The target is a bacterial RNA pyrophosphohydrolase.

Target sequence: MTSIDPKTVDPQTLPYRACVGLCIFNDRGEVFIAERTDKSGAWQMPQGGINKHEEPRLAALRELKEEIGTAAAEILAEAPEKLRYDFPNYLQYRHGLFRGKYRGQEQTWFALRFTGSEDDICLSGHDGAEAEFSNWRWATLQEAVDLIVEFKRPVYARMAEIFEPIAAALAKGKKPPTL

Starting antibody Fv, with its heavy chain (HC) and light chain (LC) each numbered sequentially: VH: DVQLQESGPSLVKPSQTLSLTCSVTGDSIYGGSWSWIRKFPGNRLEYMGYVGYGGTTNYNPSLKSRISITRDTSKNQYYLDLNSVTTEDTATYYCANLFKGYWGQGTLVTVSA VL: DIVLTQSPATLSVTPGNSVSLSCRASQSIDFYVHWYQQKSHESPRLLIKYASQLVSGIPSRFSGSGSGTDFTLSINSVETEDFGMYFCQQPFSPPRTFGGGTKLEIK

Modelled complex:
């Protein structure tokens, strides 16, 4: 089997992978973050690809169930802009999920309100999916931005700017704003 | 920790372009929204606009035909160009990140013949 | 544009006394108001976010309240370092706007 030589593909000619990102709030205005199984200390929010012909809202609800084991959340808002990041060069061609198929990810971000019991959160994988995360906790939006790996941080920073008014409303026990 | 520093001319003639630079240290301008605000004589503050993620811009409609805010992420700097100035544009100009609450020290620009 | 009207324009106070500064919006902004302090020859400093959220590192003698159109910044037991200009700012309805300011000065 012949491998594709990464030097023959200009990364800037590759498409972005369509994805969703999940900013899951509790009633204190804190957000769900989880520690990656494959890298201790790497905390992030749930995310995943959008299937062909799948609506972004449906992808968000599917990823919620797949990533944290419960569908007990309601969508509060969709960010009005999609957010992109490029994969760093060391990930694009060798050990990445996509083996030179994508320049990076374009994410549609959703704010959700968790409505379930924390006892129902289960990170061990569902419906044939491998467990992506080993630990979880609530954090502030700013803490989530500070903890994310550097190449994703600009996306998290913008997402946090967009969703902070929702966090503030939830912390006050008020109806979150329309974006 | 994070510092924003305005630089540029202190005196500009009417009809010219006012050009300012904000140099940012201690944080990257690649993400987030980076603004220009001005304070007129008499202490009135006016939000001018921002440049943000991906180079996107948002301008105060009162300035829309005259203003340009750009960035150079390799220098960690962003810029204000305000065209066709008049004496009414005399103000102290601040660069800022309003989300995080960071402000520069401000630079007074006088528009005078 | 949303107009923020601050009153009084100037407030004279003896250190140790408490004061309240008013900001009124031309239409409801719910709780989407921030408060800034600007001392002479300094840049503005963010004190309060979202009407009542005290920013980390700001002394607890500062507090904010209000919703809808009427908002208040309170300083309990004013200290000499508190004298200067105070601005409210609405961050949500474009374009972002500032109030005209209140000067807090020594009596």
């Amino acid at each position: 089997m012949t491998s594709i030589d990464p030097k023959t593909v200009d990364p800037q000619t590759l498409p972005y992978r369509a994805c969703v990102g999940l900013c899951i709030f509790n009633d204190r205005g804190e957000v769900f973050i989880a520690e990656r199984t494959d890298k201790s200390g790497a905390w992030q929010m749930p995310q995943g690809g959008i299937n062909k012909h799948e609506e972004p809202r449906l992808a968000a609800l599917r990823e919620l169930k797949e990533e944290i084991g419960t569908a007990a959340a309601e969508i509060l808002a969709e960010a009005p802009e999609k957010l992109r990041y490029d994969f760093p060069n060391y990930l694009q061609y060798r050990h990445g999920l996509f083996r030179g198929k994508y320049r990076g990810q374009e994410q549609t971000w959703f704010a959700l309100r968790f409505t379930g019991s924390e006892d129902d959160i289960c990170l061990s994988g569902h419906d044939g999916a491998e467990a992506e995360f080993s630990n979880w906790r609530w954090a502030t939006l700013q803490e989530a931005v500070d903890l994310i790996v550097e190449f994703k941080r600009p996306v998290y920073a913008r997402m946090a700017e967009i969703f902070e008014p929702i966090a503030a409303a939830l912390a006050k026990g008020k109806k979150p704003p329309t974006l | 920790d994070v510092q924003l520093q305005e630089s540029g001319p202190s005196l500009v003639k009417p009809s010219q372009t006012l050009s300012l630079t904000c140099s940012v240290t201690g944080d990257s301008i690649y993400g987030g929204s980076w603004s220009w605000i001005r304070k007129f004589p008499g202490n009135r503050l006016e939000y001018m606009g921002y440049v943000g993620y991906g180079g996107t811009t948002n301008y105060n409609p009162s300035l829309k035909s005259r203003i340009s805010i750009t960035r150079d992420t390799s220098k960690n700097q962003y810029y204000l160009d305000l065209n066709s100035v008049t004496t009414e544009d005399t103000a102290t100009y601040y660069c800022a990140n309003l989300f995080k609450g960071y402000w520069g020290q401000g630079t007074l620009v006088t528009v005078s013949a | 544009d949303i107009v923020l009207t601050q009153s009084p324009a100037t407030l004279s106070v003896t250190p140790g006394n408490s004061v309240s500064l008013s900001c009124r919006a031309s239409q409801s902004i719910d709780f989407y108001v921030h408060w800034y302090q600007q001392k002479s020859h300094e840049s503005p400093r963010l004190l309060i976010k979202y009407a009542s959220q005290l920013v980390s590192g700001i002394p607890s003698r500062f507090s904010g309240s209000g919703s809808g159109t009427d908002f208040t910044l309170s300083i309990n037991s004013v200290e000499t370092e508190d004298f200067g200009m105070y601005f409210c700012q609405q961050p949500f309805s474009p374009p972002r706007t500032f109030g005209g300011g209140t000067k807090l000065e020594i009596k």

All structures and binding outcomes described here are computational predictions, and none comes from an assay.

The first step is HC G52I + LC F31K, which is predicted to bind far worse than its parent, the starting design. HC G52, in CDR-H2, has no steady contact with the target, whereas LC F31, in CDR-L1, lies against target A168, A169, K172 and K174. The variant cannot be placed reliably on the target. Lysine would bring a positive charge near two target lysines, and isoleucine could strain a loop that held glycine, but their effects cannot be separated. The parent stays.

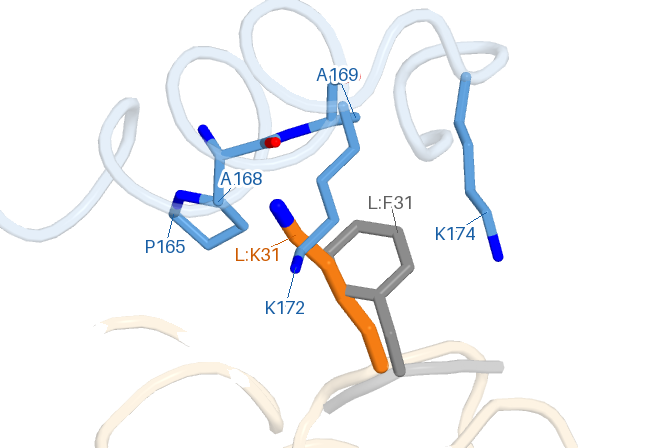
LC F31K near target A168, A169, K172 and K174, with the variant laid onto the parent's pose, the old side chain gray, the new one orange and target residues blue. Here and below, any dashes link polar atoms that lie close in one sampled model; the text follows the consensus of the predictions, so the two can differ.

Consider next HC K100R. Relative to the parent, the predicted affinity is greatly raised. The lysine, in CDR-H3, has no consistent partner, while arginine forms a salt bridge with target D146, hydrogen-bonds to Q142 and rests against V145. Its broad guanidinium group plausibly suits this helical patch by offering hydrogen bonds in several directions. The change also spreads: HC F99 engages target Q142 and HC Y30 bonds to the backbone of target R84, while LC Y32 and LC Y50 lose some contacts. The gain may therefore reflect the whole adjustment. This variant becomes the parent.

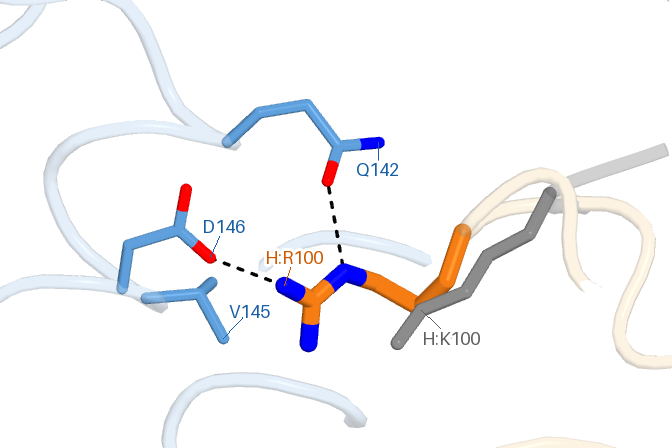
HC K100R with target Q142, V145 and D146.

The HC S33W + HC R100V variant is modelled as a much worse binder than the parent. HC S33, in CDR-H1, hydrogen-bonds to target E161 through both backbone and side chain. Tryptophan removes its hydroxyl and demands far more room, while valine cannot reproduce the polar contacts of HC R100. No dependable binding arrangement emerges, and either substitution could be responsible. Both are discarded.

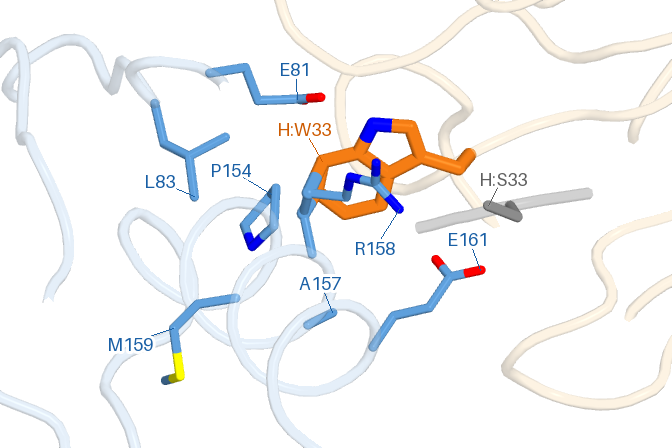
HC S33W with target P154, A157, R158 and E161 among the surrounding residues.

For HC Y53V, the affinity prediction is a steep decline from the parent. This CDR-H2 tyrosine lies against target L83 and R158 and hydrogen-bonds to the backbone of R84, linking a strand to a helix. Valine retains only the R158 contact. HC Y30 also loses its bond to target R84, and HC F99 leaves Q142; new contacts from HC S33 and LC Y32 evidently do not compensate. As this substitution stands alone, it suggests that the reach and hydroxyl of tyrosine matter here. The tyrosine is kept.

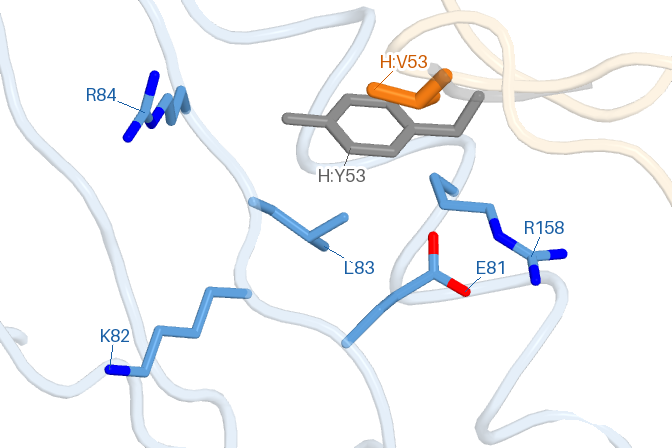
HC Y53V with target L83, R84 and R158.

If HC Y53Q + HC F99Y is introduced, binding is expected to weaken sharply. Glutamine can form hydrogen bonds but lacks the ring that meets target L83 and R158. Tyrosine adds a hydroxyl to HC F99, a CDR-H3 residue nestled against target Q142, A160, E161 and E164. The variant's placement is too uncertain to assign contacts. Losing the ring at HC 53 would fit the previous step, though the second substitution may also contribute. The parent is unchanged.

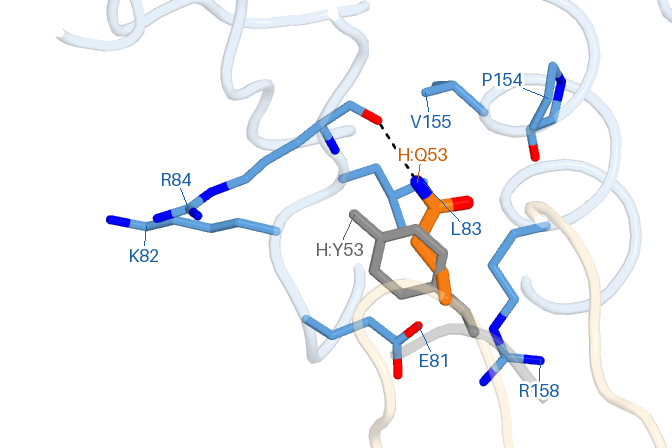
HC Y53Q with target L83, R84, P154 and R158.

Relative to the parent, HC F99H + HC R100H is predicted to bind worse. At HC 99, histidine still meets target E161 and E164 but gives up A160 and Q142. At HC 100, it only grazes Q142, with no salt bridge to D146 or contact with V145. Histidine is smaller than either residue it replaces and usually uncharged, so the pair plausibly covers this surface less well, despite some contacts gained in other loops. Neither is carried forward.

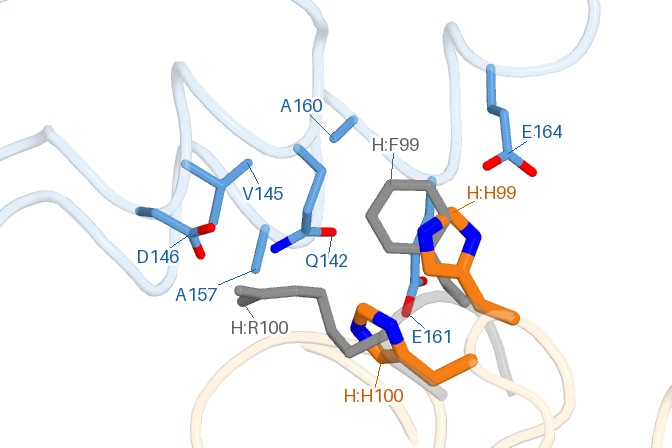
HC F99H + HC R100H with target Q142, V145, D146, A160, E161 and E164.

Consider HC G32F, for which the computed affinity rises above the parent's. The CDR-H1 glycine only brushes target P154, R158 and E161, whereas phenylalanine settles against V145 and A157. These small nonpolar helix residues appear to offer a surface that a ring can cover and glycine leaves vacant. HC D27 also gains a salt bridge to target R153, and HC R100 and LC Y50 gain hydrogen bonds, while HC Y30 loses its bond to R84. This variant becomes the parent.

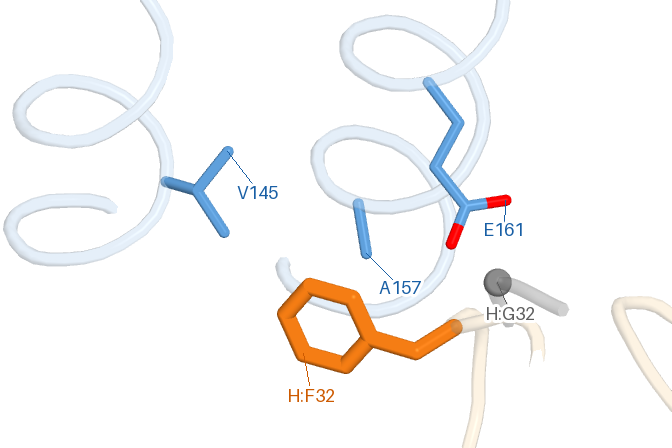
HC G32F with target V145, A157 and E161.

The HC G31Y + HC G54N variant is predicted to be a better binder than the parent. Where glycine has only glancing contacts, HC Y31 lays its ring against target R153 and P154 and hydrogen-bonds to E150. HC N54, in CDR-H2, remains without a steady partner, like the glycine before it. HC F32 gains contact with target E161, although the HC D27 salt bridge goes and HC R100 loses V145 and its bond to the Q142 backbone. The contacts point toward the tyrosine, but neither substitution is tested alone. Both pass into the new parent.

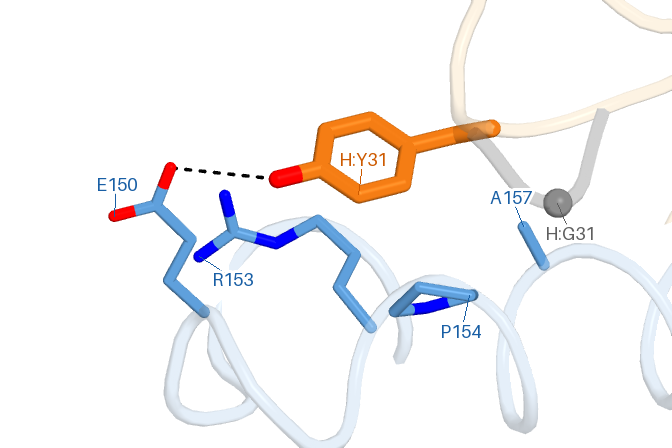
HC G31Y with target E150, R153, P154 and A157.

For HC F99V + LC S52L, the affinity prediction is a large decline. Valine hardly reaches target E161 and abandons the rest of the phenylalanine's patch. Leucine, in CDR-L2, cannot make the serine's hydrogen bond to target K172. The salt bridges from LC D30 to target K174 and from the framework residue LC K49 to target E164 also disappear, as does the bond from HC R100 to Q142. The interface seems to loosen across both chains, with each substitution's share unknown. The parent stays.

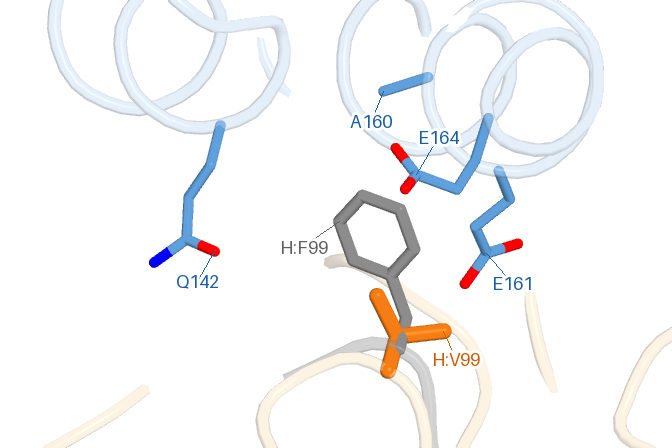
HC F99V with target Q142, A160, E161 and E164.

If HC Y31R + HC F99Y is introduced, binding is expected to weaken. HC R31 keeps the contacts with target R153 and P154 and forms a salt bridge with E150, but it also brings its positive charge close to that of R153. HC Y99 still meets target A160, E161 and E164 but loses Q142. Nearby, HC R100 loses its polar contacts and HC F32 leaves V145. Charge repulsion, a poorly accommodated hydroxyl or both may outweigh the new salt bridge. The pair is dropped.

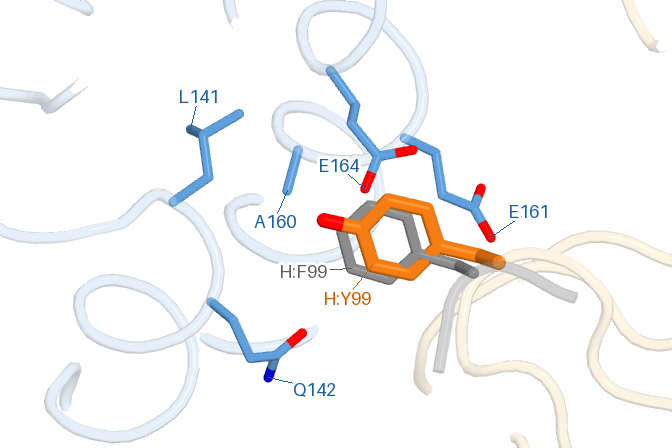
HC F99Y with target L141, Q142, A160, E161 and E164.

Relative to the parent, LC D30S + LC S52M is predicted to bind worse. Serine in CDR-L1 forfeits the aspartate's salt bridge to target K174. Methionine lies against target K172 without the former hydrogen bond, and LC Y50 loses contact with P165. Together, these changes suggest that the two lysines favor polar partners, though the cost of each substitution is unresolved. The parent is retained.

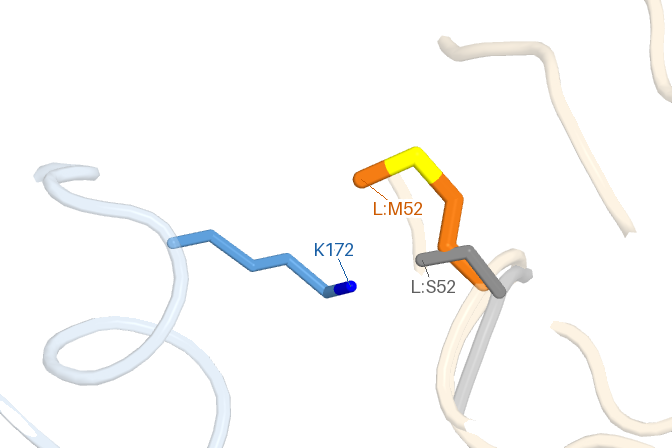
LC S52M with target K172.

Consider HC Y31E + LC F31N, for which the computed affinity falls greatly. HC E31 stays against target R153 and P154 and forms a salt bridge with R153, but loses the bond to E150, whose charge it now shares. LC N31 leaves the phenylalanine's patch for the backbone of target P165 and the ring of P177. The light chain shifts, gaining some contacts but losing the LC D30 salt bridge and the LC Y50 hydrogen bonds to target E164 and K172. The new polar contacts apparently cannot replace what the two rings provide. Neither substitution is kept.

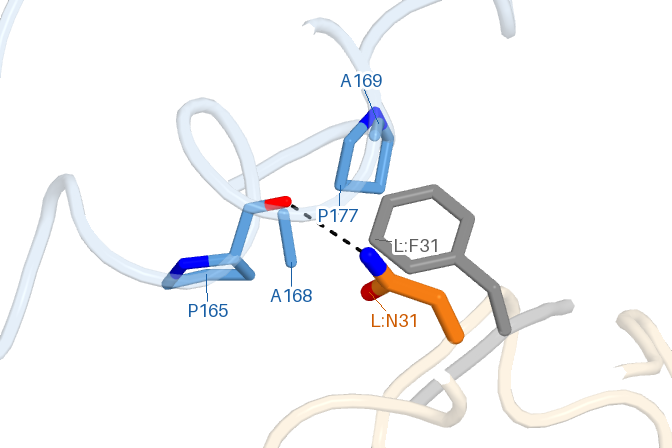
LC F31N with target P165, A168, A169 and P177, with the parent laid onto the new pose.

The HC F32G + LC F31G variant is modelled as a far worse binder than the parent. It strips away the ring that covers target V145, A157 and E161, along with the ring against A168, A169, K172 and K174. No clear binding mode remains. The reversal at HC 32 agrees with the earlier predicted benefit of phenylalanine there, while the additional cost at LC 31 is not isolated. The parent stays.

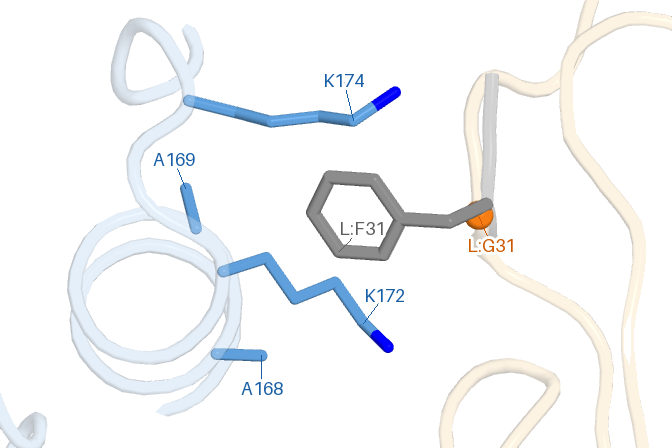
LC F31G near target A168, A169, K172 and K174, with the variant laid onto the parent's pose.

For HC Y30W, the affinity prediction shows no real departure from the parent. Tryptophan preserves this CDR-H1 residue's contact with target P154 and extends to F151. Either ring seems adequate against the proline, and the added contact brings no evident benefit. The tyrosine remains.

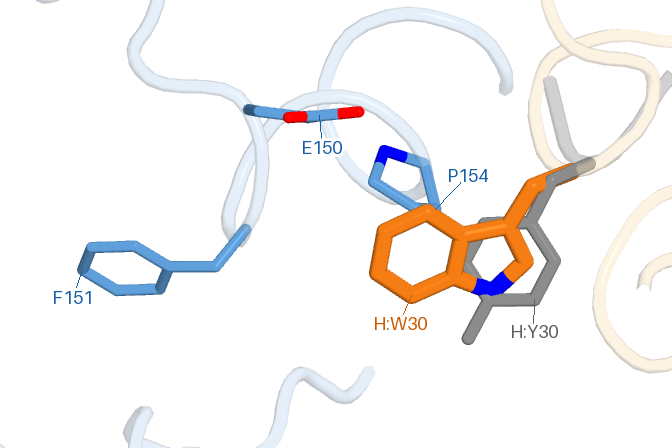
HC Y30W with target E150, F151 and P154.

If HC R100N is introduced, binding is expected to stay about the same. Asparagine makes only marginal contact with target Q142, giving up the arginine's hydrogen bond and its salt bridge to D146, and HC F99 also leaves Q142. The contacts do not explain why this costs so little. The rings added to CDR-H1 may have made the design less reliant on this position, but that is untested. The arginine is retained.

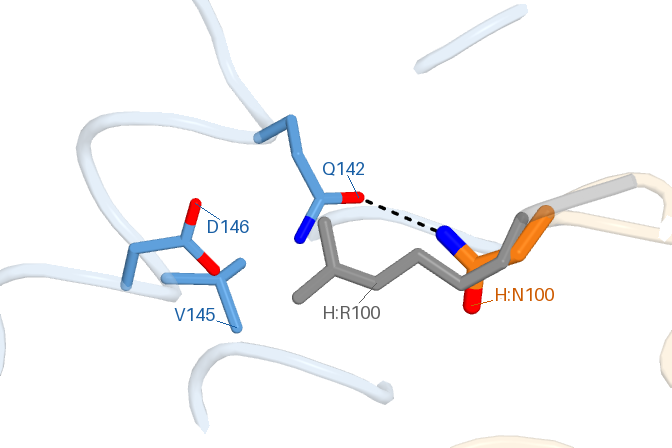
HC R100N with target Q142, V145 and D146.

The best design overall carries HC G31Y + HC G32F + HC G54N + HC K100R. It is predicted to bind far better than the starting design, with a confidently modelled interface.

Final sequence: VH: DVQLQESGPSLVKPSQTLSLTCSVTGDSIYYFSWSWIRKFPGNRLEYMGYVGYNGTTNYNPSLKSRISITRDTSKNQYYLDLNSVTTEDTATYYCANLFRGYWGQGTLVTVSA VL: DIVLTQSPATLSVTPGNSVSLSCRASQSIDFYVHWYQQKSHESPRLLIKYASQLVSGIPSRFSGSGSGTDFTLSINSVETEDFGMYFCQQPFSPPRTFGGGTKLEIK

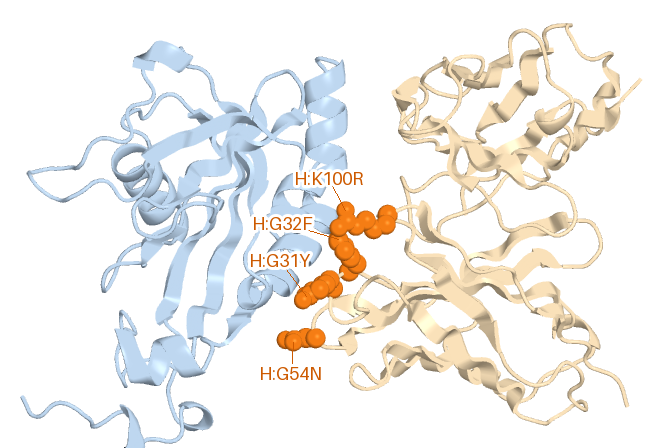
The whole final complex, with the target pale blue, the binder pale orange and the side chains that differ from the start shown as orange spheres.

For this target, the predictions favor aromatic side chains spread over a largely helical surface. The clearest cases are phenylalanine at HC 32, covering target V145 and A157, and tyrosine at HC 53, spanning target L83, R84 and R158. Combined substitutions also support tyrosine at HC 31, against target E150, R153 and P154; phenylalanine at HC 99, against target A160, E161 and E164; and phenylalanine at LC 31, against target A168, A169, K172 and K174. HC 30 accepts tyrosine or tryptophan.

Around these rings, the favored designs match target charges with polar partners: HC S33 for E161, LC K49 and LC Y50 for E164, LC S52 for K172 and LC D30 for K174. None of these partners is tested singly. At HC 100, arginine is strongly preferred to lysine in the starting design, yet asparagine does about as well as arginine in the final one.

The predictions discourage shrinking the central rings, adding a hydroxyl at HC 99 or bulk at HC 33, and replacing the lysines' polar partners, though most of these cautions rest on paired substitutions. They also discourage either charge at HC 31, where target E150 and R153 lie close together and a salt bridge to one risks repulsion from the other.